# Substitutions in an antibody Fv directed at the Obg OCT domain

A glutamate on a β-strand marked this site, offering the antibody both its charge and its backbone beside a hydrophobic patch between strand and helix. It belonged to the OCT domain of the GTPase Obg from Lacticaseibacillus casei. All structures, and all gains or losses in binding, were computed rather than measured.

Target: YKYQPEPALKVTRDSDGTFVLTGDKIERAFKMANLDHEDGAMRFARQLRSMGVDDALRDAGAESGDLVAIDDFTFEFVE

Starting Fv: VH: EVQLVESGAEVKKPGSSVKVSCKASGDTFSDYVFSWVRQAPGQGLEWMGGILPIYGTANYAQKFQGRVTITADESTSTAYMELSSLRSEDTAVYYCARRGGRLIEFFRTKFYLAVWGQGTTVTVSS VL: QSALTQPASVSGSLGQSVTISCTGSSSDIRSLVQLSWYQQHPGKAPNLMIYDKNRASGVSNRFSGSKSGNTASLTISGLQAEDEADYYCSSYRGKSDIVFGGGTKLTVL

Predicted starting complex, target first:
């Protein structure tokens, strides 16, 4: 079990209910991702899971169908 | 290339139910969302609900909650929409449509309706 | 619940350009998430034209989409007779909730 220093992963919520992900590791991973291609999106999804993003979203109250944003990228959370 | 073929036109009496089918061919079925959209004569497009077949879960527009049931049969690659307690204002063309994106791990990134069925005319008259 | 507002009709002459607007509510910042445009000819199913800034497969480069603030625009250049149709914008609001605009009838003069 590894403690991540601040700012690691933060989950906040916009006024419209969208979950917003921030943190150095998340933002760097996003900048390196090739989201134009399915393989790139798959690698990015696995990377987010390894950072505990799915658990953090769940803990913040996200349900299947909720929108999640990282910078200008938006995806739908699915259980 | 995926094609969506819907069941034939229906004439129904008020108070009855209709069940429209949407058979997908030419591509995978279970990990795409299928939506139902209707259009009354001279009116705009109205989303009714959708289903992700791999999980079997459906979501419905508030207006149709309680009257619409959307299901999917993975073995036949067919989605279904059943509308009950029909009224004359339910006279419309009912379209099925598939979203452009498939499920990738715990998220989806494509939300547009990429492929449309030909539409099923349902007429409700006494 | 947010609505997408479109003009009821627009018109343009052959060879000219027209722009169809689609405006979301300011109380719903995400009202234009992955804003898309559909073309519908009479008696036919809708056809996807634009999703965000991308043209769907087989769509002429005379069609382009843009967004500024809570307003998206479909621009059709070099108008042709076959462009006469109804046009709908649509956005996604999460949990499978798809919202359509009221539609815009394009008349080609």
């Amino acid at each position: 079990y590894k403690y991540q220093p601040e700012p690691a992963l933060k989950v906040t919520r916009d006024s419209d209910g969208t979950f917003v992900l921030t943190g150095d590791k998340i933002e760097r991973a996003f900048k390196m991702a090739n989201l134009d291609h399915e393989d790139g999106a798959m690698r990015f999804a696995r990377q987010l899971r390894s950072m505990g993003v799915d658990d953090a979203l769940r803990d913040a109250g996200a349900e299947s169908g909720d929108l999640v944003a990282i910078d200008d990228f938006t995806f739908e959370f699915v259980e | 290339e995926v094609q969506l073929v819907e069941s034939g036109a229906e004439v129904k009496k008020p108070g009855s139910s209709v069940k429209v089918s949407c058979k997908a061919s030419g591509d995978t079925f279970s990990d795409y969302v299928f939506s139902w959209v209707r259009q009354a004569p001279g009116q705009g497009l109205e989303w009714m609900g959708g289903i992700l077949p791999i999980y079997g879960t459906a979501n419905y527009a508030q207006k149709f909650q309680g009257r619409v049931t959307i299901t999917a049969d993975e073995s036949t690659s067919t989605a279904y929409m059943e509308l009950s307690s029909l009224r004359s204002e339910d006279t419309a063309v009912y379209y099925c449509a598939r979203r452009g994106g498939r499920l990738i791990e715990f998220f989806r990134t494509k939300f547009y309706l990429a492929v449309w069925g030909q539409g099923t005319t349902v007429t409700v008259s006494s | 619940q947010s609505a997408l507002t479109q003009p009821a009709s627009v018109s343009g002459s052959l060879g000219q350009s027209v722009t169809i607007s689609c405006t979301g509510s300011s109380s719903d910042i995400r009202s234009l998430v992955q804003l898309s445009w559909y073309q519908q000819h009479p008696g036919k199913a809708p056809n996807l034209m634009i999703y965000d800034k991308n043209r769907a497969s087989g769509v002429s480069n005379r069609f382009s989409g843009s967004k500024s603030g809570n307003t998206a625009s479909l621009t059709i250049s070099g108008l042709q007779a076959e462009d006469e149709a109804d046009y709908y914008c649509s956005s996604y609001r999460g949990k499978s909730d798809i919202v359509f605009g009221g539609g815009t009838k394009l008349t080609v003069l």

Heavy- and light-chain residues carry the prefixes H: and L:, and target residues carry none. Numbering is sequential along each chain.

At the start, CDR-H3 ran along the strand bearing E76, with H:F106 and H:F107 lying against A45 and F75. CDR-L1 reached D14 and D16, while CDR-L3 met the stretch from E63 to L67.

## H:R108->I and H:T109->S

With H:R108->I and H:T109->S, predicted binding improved greatly, and both were carried forward. Isoleucine gave up the arginine's salt bridge to E76, kept the backbone hydrogen bond, and leaned against V78. Serine touched F73 as threonine had, and H:F111 picked up T74. A β-branched hydrophobic residue plausibly suited strand pairing beside a valine, but neither substitution could be credited alone.

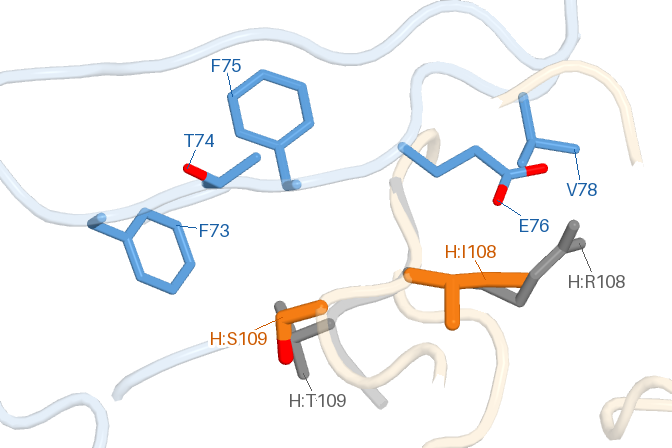
H:R108->I and H:T109->S, with old side chains gray, new ones orange, and target residues F73 to E76 and V78 blue. Throughout, dashed lines are the polar contacts of just the one model drawn; the text follows the consensus of the predictions, so the two can differ.

## H:Y32->D

Next came H:Y32->D, and predicted affinity worsened against the best design so far. Neither side chain made steady contact with the target from this CDR-H1 position. Small gains and losses elsewhere offered no clear explanation, though the tyrosine may have supported the antibody's own loops. It was retained.

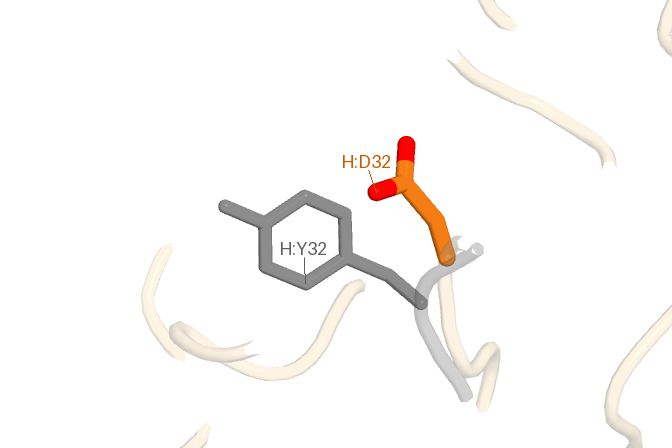
H:Y32->D, with no target residue near enough to draw.

## H:F107->S

In the H:F107->S variant, modelled binding was far weaker than in the best design so far. The phenylalanine had rested against F44 and A45 on the helix and F75 on the strand. With serine, the complex could not be modelled reliably, so there were no new contacts to read. A small hydroxyl side chain presumably could not fill that hydrophobic space, and phenylalanine stayed.

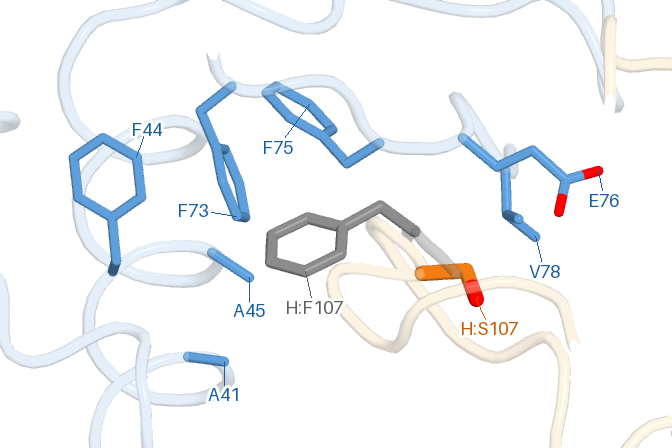
H:F107->S, with target residues including F44, A45 and F75.

## H:S109->L

With H:S109->L, predicted binding held steady. Serine had touched only F73, whereas leucine also reached L35, A41 and F75. Meanwhile H:F106 lost F75, and H:F107 traded F44 for L48, so the added bulk may have redistributed the packing without improving it. Serine was kept.

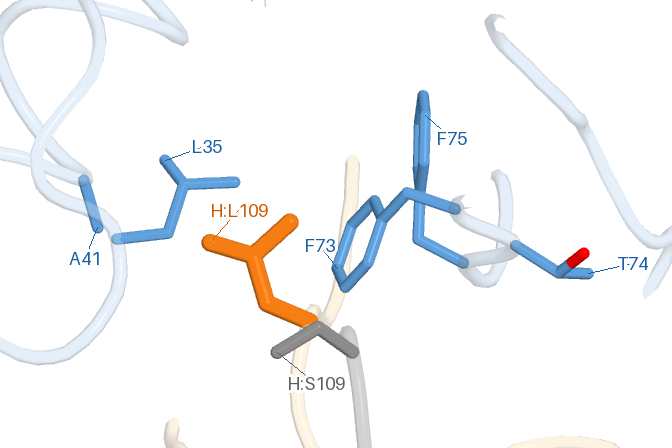
H:S109->L, with target L35, A41, F73, T74 and F75.

## L:R30->S

The next design carried L:R30->S, and computed affinity was maintained. In CDR-L1, serine hydrogen-bonded to D16, against which arginine had rested. Elsewhere, L:K95 lost its salt bridge to E63 and L:V33 gained T74. The exchanges apparently balanced, and the substitution was not adopted.

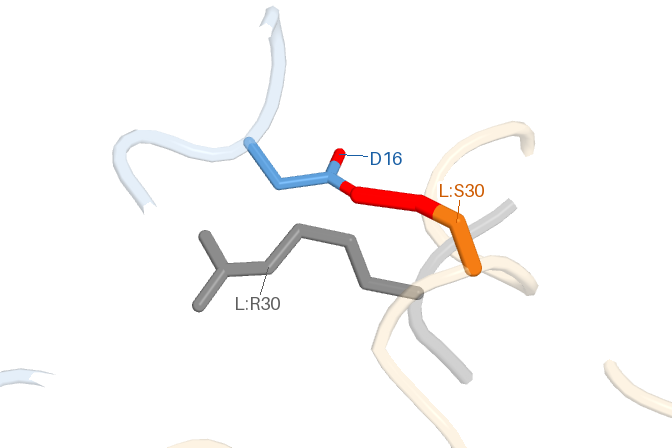
L:R30->S beside target D16, with the old binder laid onto the new pose.

## L:I29->N

In the L:I29->N variant, binding was predicted to be about as strong as in the best design so far. Isoleucine had touched S15; asparagine hydrogen-bonded to it and added a backbone hydrogen bond to D16. Such bonds on a polar loop may barely repay the cost of displacing water. Isoleucine remained.

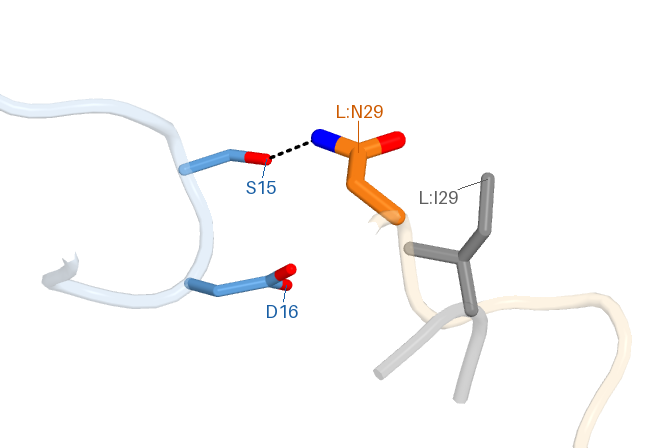
L:I29->N beside target S15 and D16, with the old binder superposed on the new pose.

## H:R102->K

With H:R102->K, modelled binding was essentially unchanged. Lysine preserved the salt bridge from CDR-H3 to E38 on the helix but lacked arginine's additional packing there. That packing seemed to matter little, and the best design so far stood.

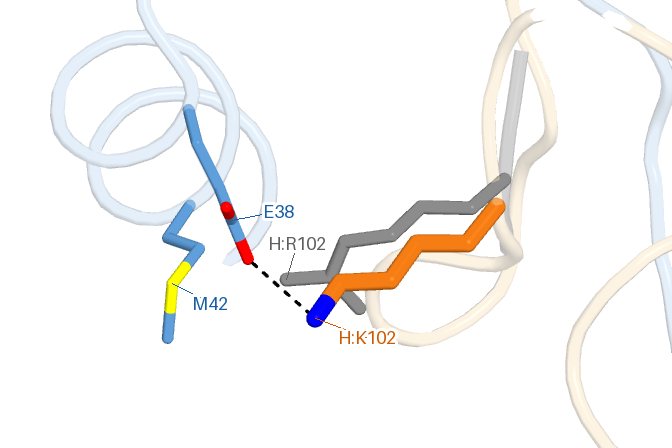
H:R102->K, with target E38 and M42.

## H:R102->P

H:R102->P followed, and predicted affinity was maintained. Proline only grazed E38, and the salt bridge was gone. This suggested that the ion pair contributed little overall, or that a stiffer loop made up for it. Arginine stayed in place.

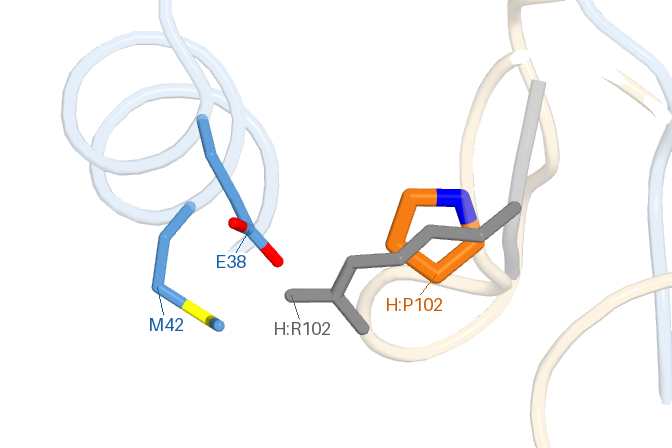
H:R102->P, with target E38 and M42.

## H:R102->P and H:F106->G

In the variant combining H:R102->P and H:F106->G, computed binding was weaker than in the best design so far. Proline had no steady contact. Glycine kept the backbone hydrogen bond to V78 but lost the ring's contacts with L48, R49, F75 and F77, and H:F107 shifted from F44 and A45 toward L48 and F77.

Since proline alone had been tolerated, glycine was the likelier cause, perhaps through lost bulk or a looser backbone. Neither substitution was kept.

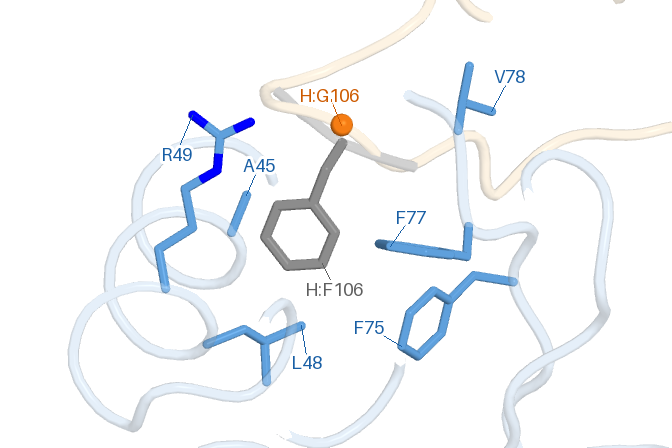
H:F106->G, with target A45, L48, R49, F75, F77 and V78.

## H:F111->P

With H:F111->P, predicted binding held steady. The ring had lain across L67, T74, F75 and E76, while proline made no lasting contact. A new salt bridge from L:K53 to D72 may have compensated, or the ring was worth less than its footprint implied. Proline was not carried forward.

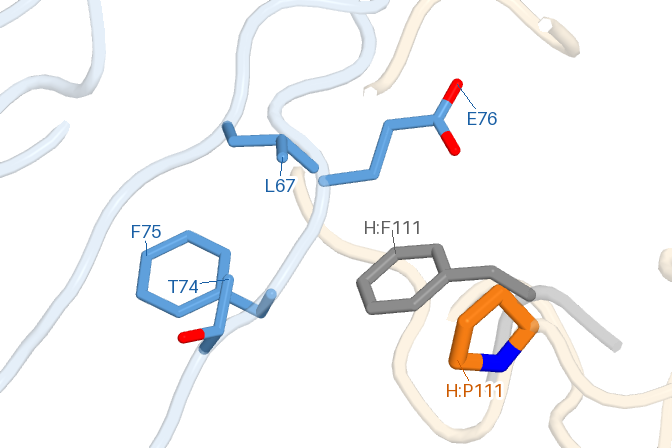
H:F111->P, with target L67, T74, F75 and E76.

## H:F111->R

Then came H:F111->R, and predicted affinity improved slightly, making this the best design so far. Arginine stayed against T74 and F75 and hydrogen-bonded to both the side chain and backbone of T74. H:K110 also reached the backbone of D36. These polar contacts may have offset the loss of packing against L67 and E76.

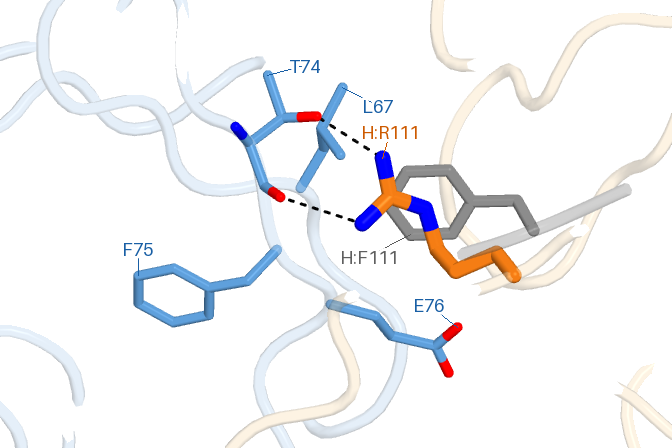
H:F111->R, with target L67, T74, F75 and E76.

## H:R111->L

In the H:R111->L variant, modelled binding was slightly stronger than in the arginine design, and leucine was carried forward. It gave up the contacts with T74 and F75 and simply rested against E76. The hydrogen bonds to T74 thus appeared dispensable, and the contacts did not explain the small gain.

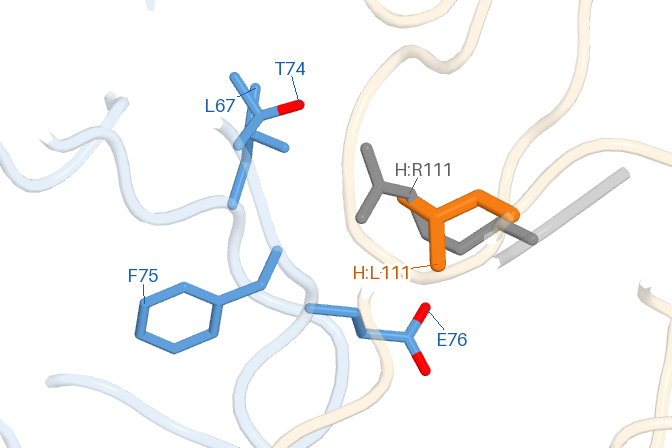
H:R111->L, with target L67, T74, F75 and E76.

## H:K110->Y

With H:K110->Y, predicted binding weakened. Lysine had only brushed the target loop at L35 and D36, whereas tyrosine hydrogen-bonded to the backbone of L35. Nothing in the contacts accounted for the decline, although a rigid ring may have been harder to accommodate there. Lysine was retained.

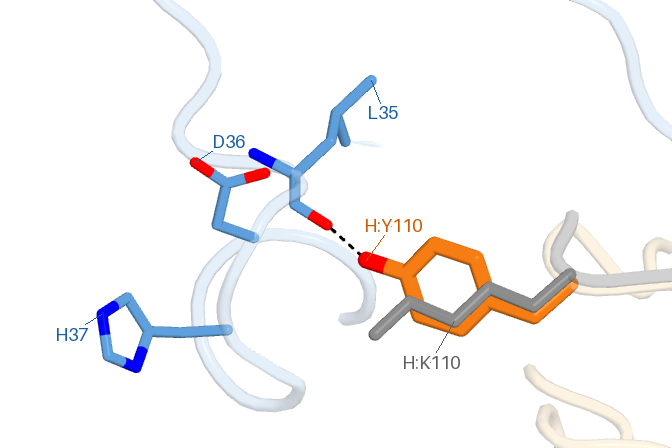
H:K110->Y, with target L35, D36 and H37.

## L:I29->S

Another design carried L:I29->S, and computed affinity was maintained. Isoleucine's backbone hydrogen bond to D16 gave way to a glancing contact, while L:S96 gained a backbone bond with G65. As with asparagine, the position seemed tolerant of a polar side chain. The substitution was not adopted.

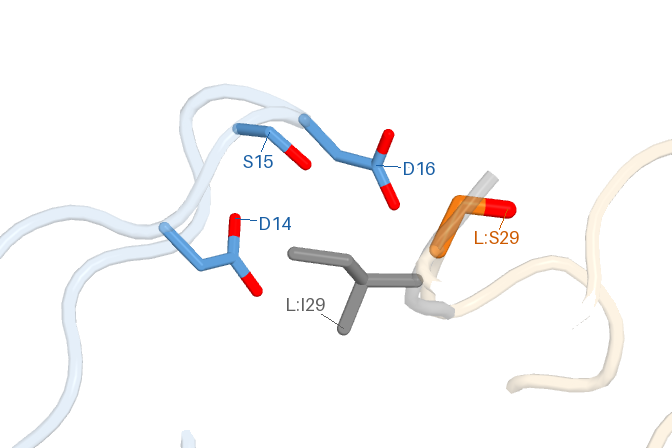
L:I29->S, with target D14, S15 and D16.

## H:F106->M

In the H:F106->M variant, expected binding matched that of the best design so far. Methionine kept the backbone bond to V78 but lay against V78 and E79, leaving the ring's site among L48, R49, V53, D54, F75 and F77. H:F107 picked up V53. Unlike glycine, a long hydrophobic side chain could apparently find comparable packing nearby. Phenylalanine stayed.

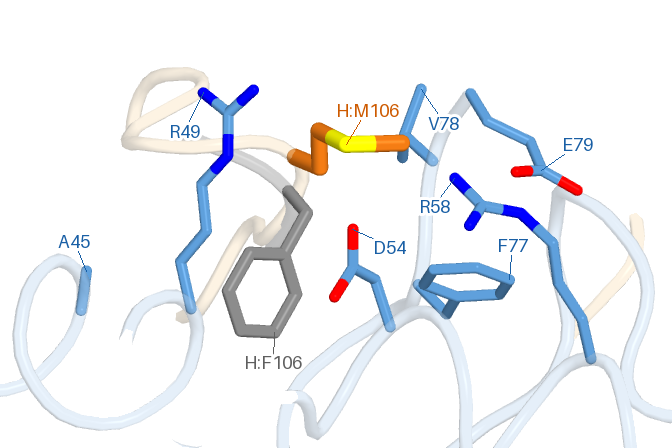
H:F106->M, with target residues including R49, D54, F77, V78 and E79.

## H:I108->W

With H:I108->W, predicted binding weakened sharply. Tryptophan preserved the backbone bond to E76 and the contact with V78, and added packing against E76. However, H:Y55 lost V78, and H:F106 lost V53 and F75 while gaining A45. The large indole may have disturbed its neighbours' fit, and isoleucine was kept.

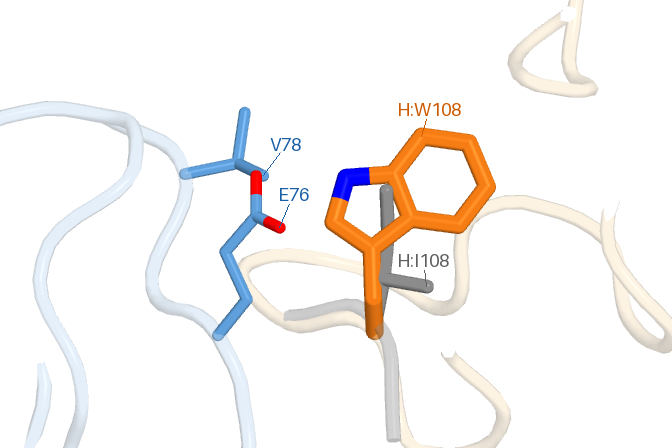
H:I108->W, with target E76 and V78.

## The resulting design and what the target favored

The best design overall carried H:R108->I, H:T109->S and H:F111->L, the last reached by way of arginine. It was predicted to bind far better than the starting Fv, with a confidently modelled interface.

Final Fv: VH: EVQLVESGAEVKKPGSSVKVSCKASGDTFSDYVFSWVRQAPGQGLEWMGGILPIYGTANYAQKFQGRVTITADESTSTAYMELSSLRSEDTAVYYCARRGGRLIEFFISKLYLAVWGQGTTVTVSS VL: QSALTQPASVSGSLGQSVTISCTGSSSDIRSLVQLSWYQQHPGKAPNLMIYDKNRASGVSNRFSGSKSGNTASLTISGLQAEDEADYYCSSYRGKSDIVFGGGTKLTVL

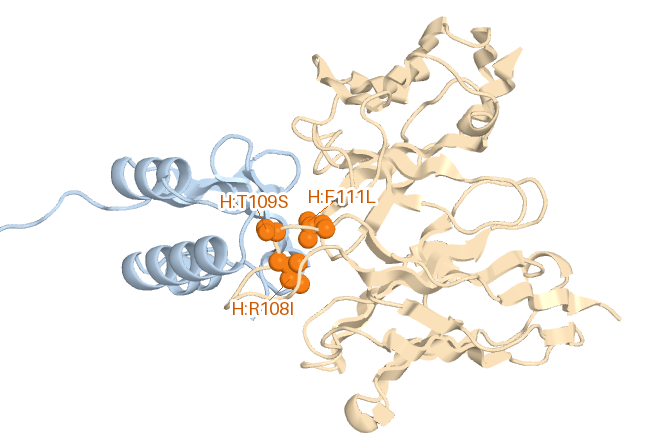
The whole final complex, with the target pale blue, the binder pale orange, and side chains that differ from the start as orange spheres.

The predictions favored a CDR-H3 that paired its backbone with E76 and V78 while placing hydrophobic side chains between strand and helix. That meant phenylalanine at H:107, a substantial nonpolar residue such as phenylalanine or methionine at H:106, and isoleucine at H:108 together with serine at H:109, where leucine did as well. Leucine had a slight edge at the otherwise permissive H:111.

Around this core, H:R99 and L:Y92 engaged the E76 side chain, H:E105 paired with R49, and L:K95 met E63 and D66, although none of these was tested by substitution. H:102, L:29 and L:30 accepted every replacement tried, without predicted gain.

The predictions disfavored serine at H:107 and tryptophan at H:108 most strongly, followed by tyrosine at H:110, aspartate at H:32 and probably glycine at H:106. On the whole, they favored a well-fitted hydrophobic core over extra contacts at the rim.